The patch of target this binder covers is a mostly helical surface, with greasy and aromatic side chains on show and a few polar ones among them. It belongs to a head-tail connector protein from the Brucella/Ochrobactrum group, and proteins of that name help join the head of a tailed phage to its tail. Everything I'll describe, structures and outcomes alike, was computed by a structure prediction model, and none of it has been checked at the bench.

Here is the target: MLAPVRLSISAIMPVTLADAKAHVGAVGFTDDDPQLEGFIKAAVGSLERTLTTALVDQSWRQDLGCWSTITILRPGPVIDVSSVKYVDESGEVRTLPASSYGLFADVSGYYLQIFNRDLPRLADRPDAISVIYSCGFDADTFPPELKTAILLHVGLLFSFRGDPQVPRIEDNSAYQALIWPYRKPKV

And here is the starting binder, a small helical protein: SLSGKEQLEALMQELLDHLEGNPEGERRLKEVFEQILSVPVDEDSYKAIRDFVERNPDYFLEEFQ

A model of the two together, with the target as the first chain:
Amino acid sequence: MLAPVRLSISAIMPVTLADAKAHVGAVGFTDDDPQLEGFIKAAVGSLERTLTTALVDQSWRQDLGCWSTITILRPGPVIDVSSVKYVDESGEVRTLPASSYGLFADVSGYYLQIFNRDLPRLADRPDAISVIYSCGFDADTFPPELKTAILLHVGLLFSFRGDPQVPRIEDNSAYQALIWPYRKPKV
Amino acid sequence: SLSGKEQLEALMQELLDHLEGNPEGERRLKEVFEQILSVPVDEDSYKAIRDFVERNPDYFLEEFQ
Repeated sequence: MLAPVRLSISAIMPVTLADAKAHVGAVGFTDDDPQLEGFIKAAVGSLERTLTTALVDQSWRQDLGCWSTITILRPGPVIDVSSVKYVDESGEVRTLPASSYGLFADVSGYYLQIFNRDLPRLADRPDAISVIYSCGFDADTFPPELKTAILLHVGLLFSFRGDPQVPRIEDNSAYQALIWPYRKPKV
Repeated sequence: SLSGKEQLEALMQELLDHLEGNPEGERRLKEVFEQILSVPVDEDSYKAIRDFVERNPDYFLEEFQ
């Protein structure tokens, strides 16, 4: 199974420029707006990596070399499986009917289950199957504690914006407390 | 009655009182709470953060002992 590939990511962040400006005391001032927008993106990206979680709407592809009844999809939360495509023995790209599979979640995460027992034969290649899926938090249900964590990180970046050595947000106890329940168990 | 922010502050003080015999732990937890409160949010967000702290009391009490 090949590593999953991100295909696209939304520019819409879970924290607004207005939120960031209120936190750092820049309301009514626009000179720092582009830099604050950059800090929001950096803080969100950093949190996505720390939690191995899609916080922003994004699209991904998982390639497979052979059929599997169960395919784990990461990062979560997975919203929808857009398509399952495959390369048949003749080299033709085909689409598996949507009625042949479903998206499910258990305590360990999100997975694709294929219901069909009689699956087409595949070309001999590690990317013979391509699963396209979308991930992200619903904007209406985005956790406020994660918004606060992101804003703490933006404030740190803003405070040290002229400094070559920025303190690590990972060493901030408030940040760690806010994100603690969203950390995945290490295996 | 109490605003969402005031409810959150009251819960935070209740947790700090559990650390009364540990001045260093109490000081460290107070700094954490001050940072969380420094982020201006709306009333519904303060209530959600209150619920978050209420659901996770052991983290705050055990980590800062």

Let me walk you across the starting interface. On the binder's helix 2, Val32 rested against Ser173 and Ala174 of the target, Gln35 hydrogen-bonded to Asn172, and Ile36 met Leu178. In the loop that follows, Val39 nestled among Thr148, Leu151 and Leu152, and Pro40 covered Ala22 and His23. Then came helix 3. Its Ala48 and Ile49 leaned on Pro144, Phe52 reached Glu145, Leu178 and Pro181, and Asn56, Tyr59 and Phe60 lay along Ala177 and Trp180. Each round made two edits to the best design so far, which I'll call the running best.

## Round 1: Val32 and Ile36

The first round put phenylalanine in place of Val32 and valine in place of Ile36. Both sit on helix 2, Val32 against Ser173 and Ala174, Ile36 against Leu178. In this model, the pair appeared to leave the binder far worse at binding the target, so the start stayed the running best. The model could not place the variant reliably, which leaves no new contacts to read. One edit added bulk and the other removed it, so a poorer fit on helix 2 is a fair guess, though the two can't be separated.

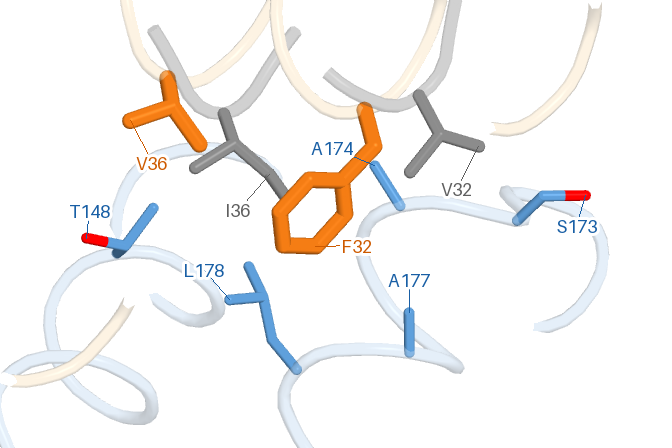
Phenylalanine in place of Val32 and valine in place of Ile36, laid onto the earlier pose, with new side chains in orange, old ones in gray, and target residues including Ser173, Ala174 and Leu178 in blue. These views use one predicted model apiece and draw its polar contacts as dashes; the text counts only contacts that most of the models share.

## Round 2: Val32 and Ser45

Next came alanine in place of Val32, and leucine in place of Ser45. Ser45 is near the start of helix 3, where it only grazed Pro144. Modelled with the target, this variant was seemingly a weaker binder, and the running best did not change. Ala32 kept Ala174 but let go of Ser173, while Leu45 did settle against Pro144. Alanine is smaller than valine, so lost coverage at position 32 may have outweighed the extra grease at 45.

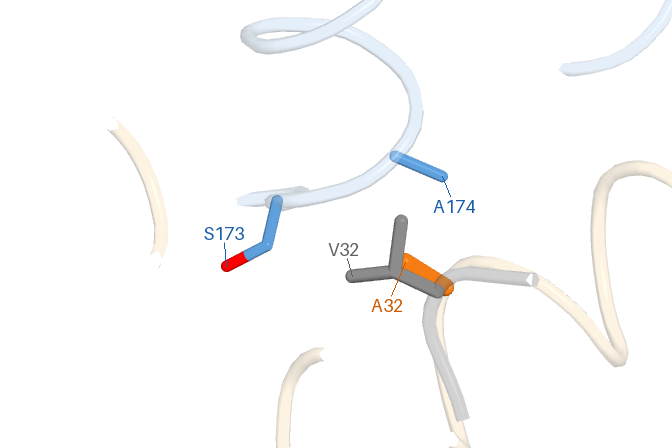
Alanine in place of Val32, beside Ser173 and Ala174 of the target.

## Round 3: Phe52 and Asn56

This round moved along helix 3, with leucine in place of Phe52 and histidine in place of Asn56. Phe52 had touched Glu145, Leu178 and Pro181, and Asn56 had rested on Trp180. Under this variant, interaction with the target was predicted to be favoured, and it became the running best. Curiously, the new side chains touched less: Leu52 kept only Pro181, and His56 held nothing steadily. Their neighbours moved instead. Ile36 picked up Ala174, and Ile49 traded Pro144 for Glu145 and Thr148. That resettling may be where the gain lies, but the pair can't be divided.

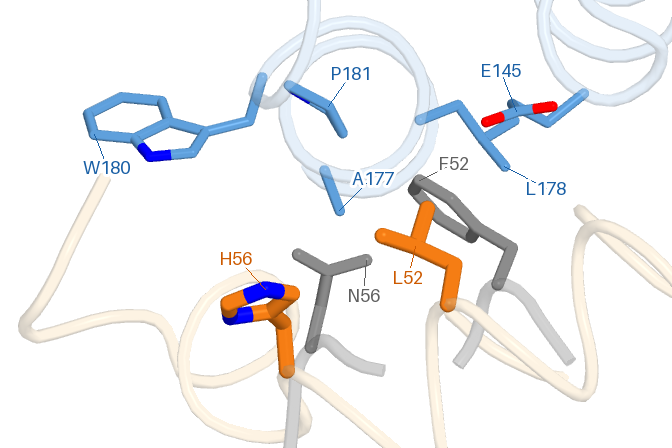
Leucine in place of Phe52 and histidine in place of Asn56, near Glu145, Leu178, Trp180 and Pro181 of the target.

## Round 4: Glu20 and Leu52

Here arginine went in place of Glu20, in a loop away from the target, and phenylalanine in place of Leu52, which had been resting on Pro181. The double edit was a large predicted loss for binding, and the running best stood. Yet Phe52 regained Glu145 and Leu178, kept Pro181 and added Ala177. Ile49, meanwhile, lost Glu145, Thr148 and Leu178. Glu20 to arginine reverses a charge, but far from the interface, and the contacts alone don't explain so large a drop.

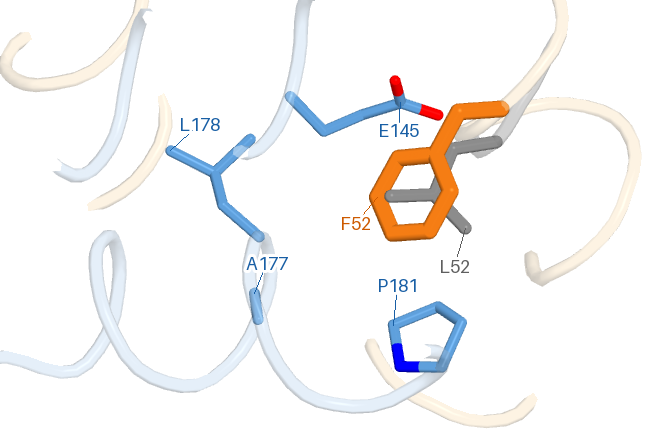
Phenylalanine in place of Leu52, facing Glu145, Ala177, Leu178 and Pro181 of the target.

## Round 5: Glu9 and Pro57

Now two positions with no steady hold on the target: lysine in place of Glu9 on helix 1, and arginine in place of Pro57 on helix 3. So here's the deal with this variant: it was predicted to bind the target worse, and it was set aside. Neither new residue touched the target. Around them, Leu52 gained Glu145 and His56 gained Trp180 and Pro181, while Ile36 lost Ala174 and Tyr59 lost Pro181. That is a mixed ledger, and it doesn't tell us why the prediction fell.

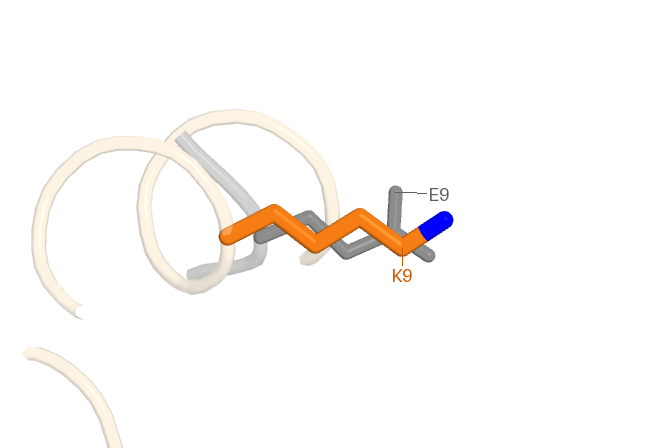
Lysine in place of Glu9, at a site with no target residue close enough to be drawn.

## Round 6: Val32 and Val41

Back to Val32, this time with methionine in its place, together with tryptophan in place of Val41. Val41 is in the loop before helix 3, where it brushed Thr148 and Leu151. In this model, the two edits appeared to leave the binder worse at binding the target, and the running best held. On paper the contacts look healthy: Met32 kept Ser173 and Ala174, and Trp41 both rested on Thr148 and hydrogen-bonded to it. So the contacts don't account for the result. It's a useful reminder that an added hydrogen bond doesn't guarantee a better prediction.

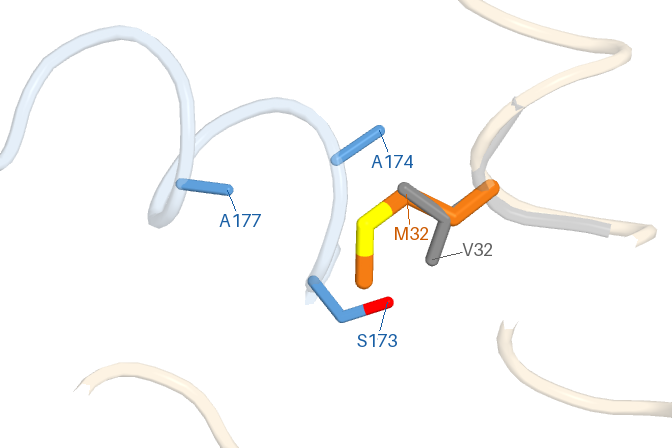
Methionine in place of Val32, near Ser173, Ala174 and Ala177 of the target.

## Round 7: Leu15 and Leu52

This round placed isoleucine in place of Leu15, a helix 1 residue with no steady target contact, and again phenylalanine in place of Leu52, which rested on Pro181. Modelled in complex with the target, the variant was seemingly a much weaker binder, and the running best carried on. The model never settled on a dependable position for it, so the loss can't be traced to any contact. Phenylalanine at 52 had now fallen short with two different partners, but neither round tested it alone.

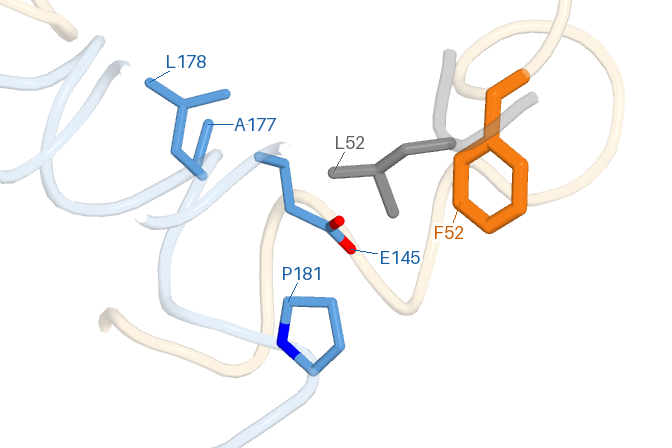
Phenylalanine in place of Leu52, laid onto the earlier pose beside Glu145, Ala177, Leu178 and Pro181 of the target.

## Round 8: Val39 and Tyr59

Two well-anchored residues changed here, with serine in place of Val39 and valine in place of Tyr59. Val39 sat among His23, Thr148, Leu151 and Leu152 of the target, and Tyr59 lay against Trp180 and Pro181. Under this variant, interaction with the target was predicted to be strongly disfavoured, and the running best was kept. No trustworthy placement came back. Serine is polar where valine is greasy, and valine has no aromatic ring to offer Trp180, so either edit could plausibly have hurt.

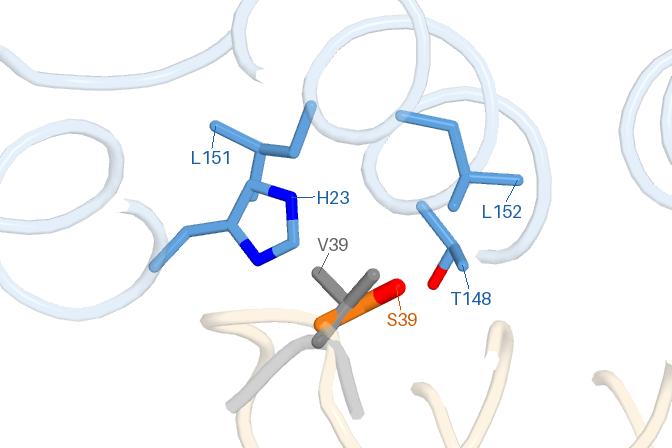
Serine in place of Val39, laid onto the earlier pose near His23, Thr148, Leu151 and Leu152 of the target.

## Round 9: Ser45 and Ile49

On helix 3, asparagine went in place of Ser45, which by now rested on Pro144, and arginine in place of Ile49, which touched Glu145, Thr148 and Leu178. The pair was a large predicted loss for binding, so nothing was carried forward. Again the model gave no placement worth reading. The likelier culprit is arginine, a long charged chain where a greasy one had been, but that is an inference from a double edit.

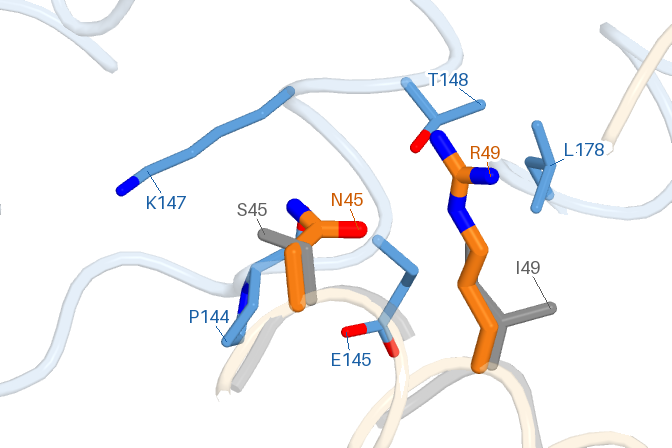
Arginine in place of Ile49 and asparagine in place of Ser45, laid onto the earlier pose near Pro144, Glu145, Thr148 and Leu178 of the target.

## Round 10: Ile36 and Asp44

Valine returned in place of Ile36, which was touching Ala174 and Leu178, and proline went in place of Asp44, a helix 3 residue that just skimmed Pro144. So here's the deal: this variant was predicted to bind the target far worse, and the running best stayed put. Val36 now only skimmed Ala174 and Leu178, Pro44 had no steady contact, and the whole binder shifted. Valine is shorter than isoleucine, which fits the weakened touch at 36, though proline may have helped cause the shift.

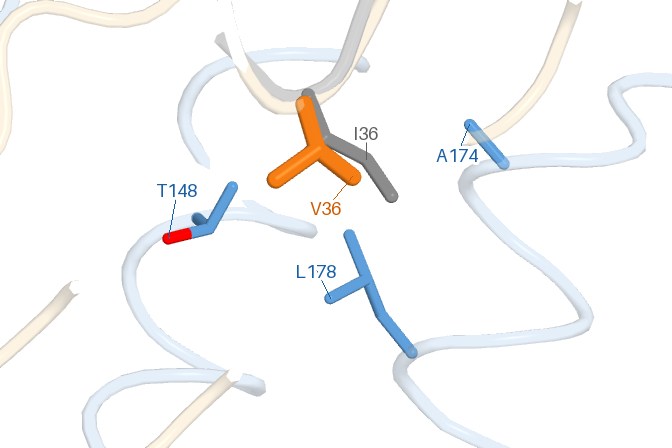
Valine in place of Ile36, near Thr148, Ala174 and Leu178 of the target.

## Round 11: Ile49 and Gln65

Arginine came back in place of Ile49, still set against Glu145, Thr148 and Leu178, now alongside asparagine in place of Gln65. Gln65 sits in the tail of the binder and lightly brushed Ser173, Gln176 and Ala177. In this model, the edits appeared to leave the binder far worse at binding the target, and the running best remained. The predicted placement was too uncertain to interpret. Since arginine at 49 had now failed beside two different partners, the suspicion that this spot dislikes charge grew firmer.

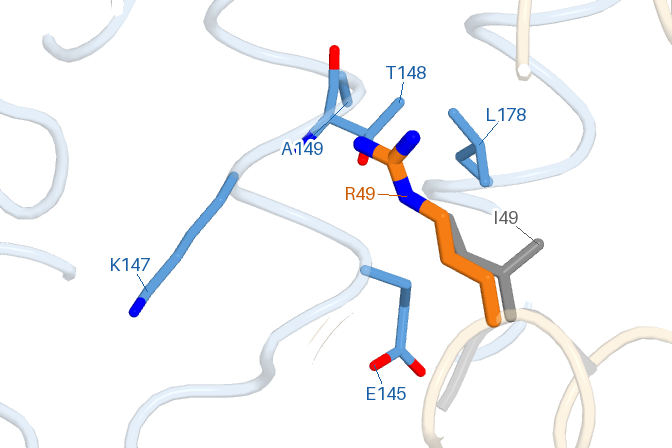
Arginine in place of Ile49, laid onto the earlier pose near Glu145, Thr148 and Leu178 of the target.

## Round 12: Ser38 and Asp44

These were two light-touch positions: asparagine in place of Ser38, which skirted His23, and threonine in place of Asp44, which skirted Pro144. Modelled with the target, the variant was seemingly a far weaker binder, and it was dropped. Both new residues made the same faint contacts as the old ones. The visible change was next door, where Ile36 lost Leu178. That may be part of the story, but nothing in the contacts shows how these edits caused it.

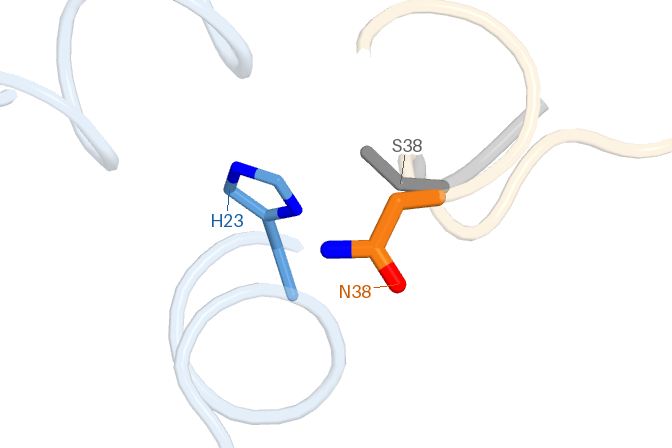
Asparagine in place of Ser38, beside His23 of the target.

## Round 13: Tyr59 and Phe60

Neighbours on helix 3 changed together, with aspartate in place of Tyr59 and tyrosine in place of Phe60. Tyr59 rested on Trp180 and Pro181, and Phe60 on Ala177. Under this variant, interaction with the target was predicted to be heavily disfavoured, and the running best survived. Tyr60 kept Ala177, but Asp59 hardly reached Trp180. Elsewhere, Leu52 gained Leu178 and His56 gained Trp180, without rescuing the prediction. A small acid can't replace an aromatic ring beside tryptophan, which is the likeliest reason.

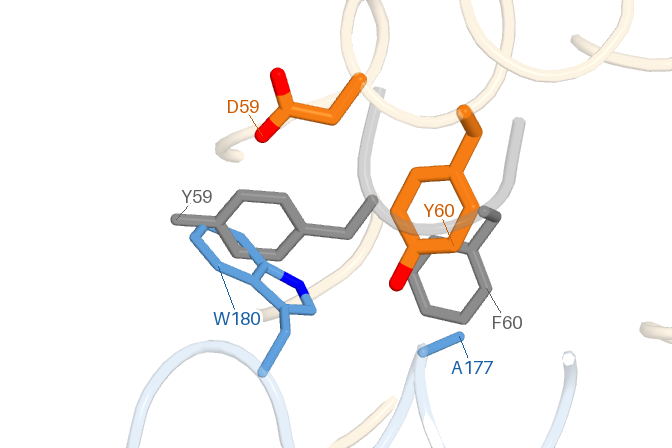
Aspartate in place of Tyr59 and tyrosine in place of Phe60, with the old binder laid onto the new pose, near Ala177 and Trp180 of the target.

## Round 14: Leu52 and Pro57

Two edits we'd already met now appeared together: phenylalanine in place of Leu52, which rested on Pro181, and arginine in place of Pro57, which touched nothing steadily. The combination was a predicted gain for binding, and it became the new running best. Phe52 again reached Glu145 and Leu178 as well as Pro181, and His56 settled on Trp180 and Pro181. Ile49 returned to Pro144, giving up Glu145 and Thr148, and Ile36 let go of Ala174. Arg57 itself touched nothing. The wider aromatic coverage may explain the gain, but each edit had lost in other company, so the credit belongs to the pair.

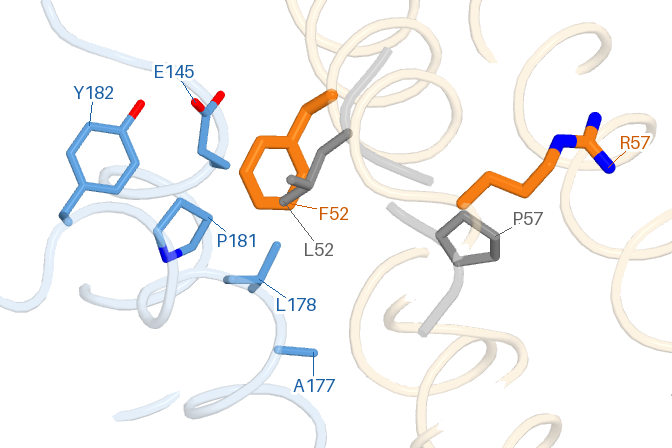
Phenylalanine in place of Leu52 and arginine in place of Pro57, near Glu145, Leu178 and Pro181 of the target.

## Round 15: Pro40 and Phe52

From that new running best, asparagine went in place of Pro40, which covered Ala22 and His23, and histidine in place of Phe52, which held Glu145, Leu178 and Pro181. So here's the deal with this variant: it was predicted to bind the target worse, and the running best was unchanged. His52 kept all of its predecessor's contacts and added a hydrogen bond to the backbone of Ala177. Asn40 lost its hold on Ala22 and His23 altogether. That lost cover is the most visible cost, though histidine may have contributed.

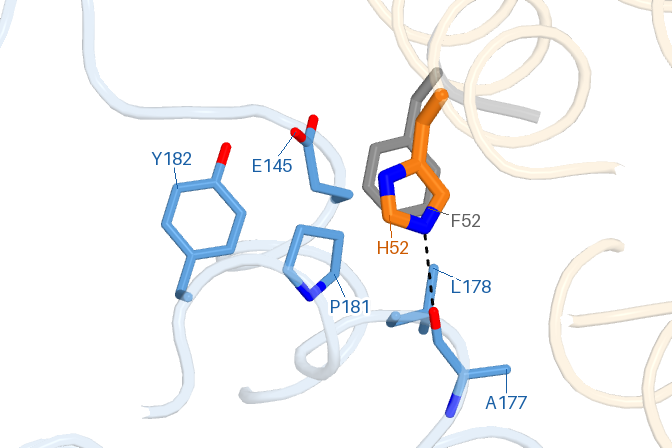
Histidine in place of Phe52, near Glu145, Ala177, Leu178 and Pro181 of the target.

## Round 16: Ser45 and Phe52

Arginine went in place of Ser45, which leaned on Pro144, and tyrosine in place of Phe52, with its contacts to Glu145, Leu178 and Pro181. In this model, the two edits appeared to leave the binder far worse at binding the target, so the running best stayed. No reliable placement emerged. Tyrosine differs from phenylalanine by one hydroxyl, while serine to arginine is a big jump in size and charge. The arginine looks the more disruptive, but that's only an inference.

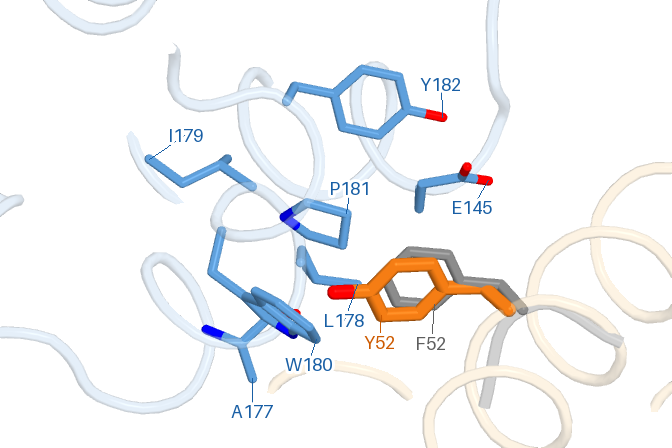
Tyrosine in place of Phe52, laid onto the earlier pose near Glu145, Leu178 and Pro181 of the target.

## Round 17: Val39 and Phe52

This one put asparagine in place of Val39, which sat among His23, Thr148, Leu151 and Leu152, and methionine in place of Phe52. Modelled in complex with the target, the variant was seemingly a much weaker binder, and it was not kept. Met52 held on to Glu145, Leu178 and Pro181. Asn39 gained a hydrogen bond to His23 but lost Thr148, Leu151 and Leu152, and Ile49 came away from Pro144. A polar side chain suits that greasy pocket poorly, and one hydrogen bond probably didn't repay the loss.

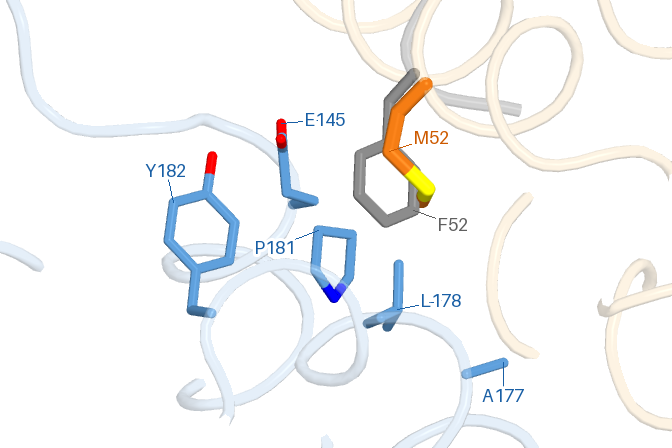
Methionine in place of Phe52, near Glu145, Leu178 and Pro181 of the target.

## Round 18: Ile36 and Val39

Valine went once more in place of Ile36, which rested on Leu178, and alanine in place of Val39, in its pocket of His23, Thr148, Leu151 and Leu152. Under this variant, interaction with the target was predicted to be severely disfavoured, and the running best stood. The model found no firm position for the binder. Both edits trimmed greasy side chains, so lost packing is the natural guess, with the blame unassigned between them.

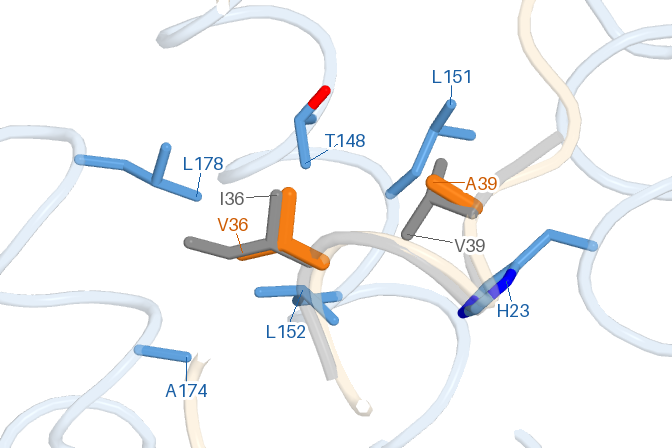
Alanine in place of Val39 and valine in place of Ile36, laid onto the earlier pose near His23, Leu151, Leu152 and Leu178 of the target.

## Where it ended

The best design overall was the one from round 14, predicted to be far better than the start. With Phe52 restored, it differs from the start only by histidine at 56 and arginine at 57.

The final binder: SLSGKEQLEALMQELLDHLEGNPEGERRLKEVFEQILSVPVDEDSYKAIRDFVERHRDYFLEEFQ

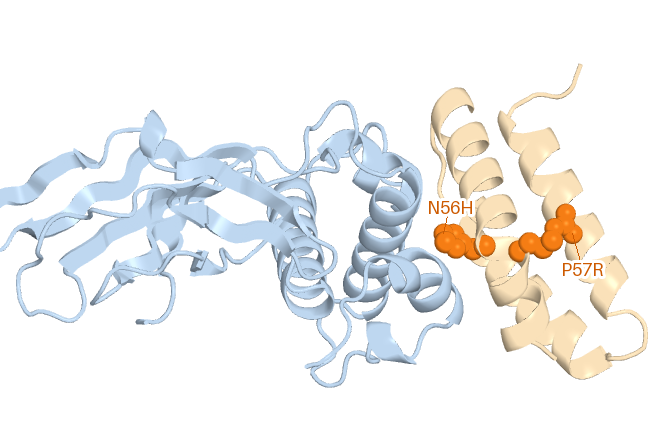
The whole final complex, with the target in pale blue, the binder in pale orange, and the side chains that differ from the start as orange spheres.

## What this target wants

The predictions favor a greasy, closely fitted binder. On helix 2, they favor valine at 32, since phenylalanine, alanine and methionine there all sat in losing pairs, and isoleucine at 36, where valine lost with every partner. Gln35 was never edited, but its hydrogen bond to Asn172 is worth keeping.

In the loop, Val39 fills the pocket formed by His23, Thr148, Leu151 and Leu152. Serine, asparagine and alanine all lost heavily there, so a greasy side chain of valine's size is the safe choice. Pro40 covers Ala22 and His23, and its one replacement, asparagine, gave that up.

On helix 3, the predictions favor keeping serine at 45 and a greasy residue at 49, where arginine failed twice. Position 52 is subtler. Leucine worked alongside the new histidine at 56, and phenylalanine worked once arginine joined it at 57, so the neighbours matter. Nearer the end of the helix, Tyr59 and Phe60 lie along Ala177 and Trp180, with histidine at 56 beside them. Keep the aromatic ring at 59, since valine and aspartate both sat in heavy losses.

What to avoid, then, is charge or polarity in the greasy pockets, trimmed side chains on helix 2 and in the loop, and faith in any single new hydrogen bond. Nearly all of this comes from paired edits, so before leaning on any one lesson, test that change alone.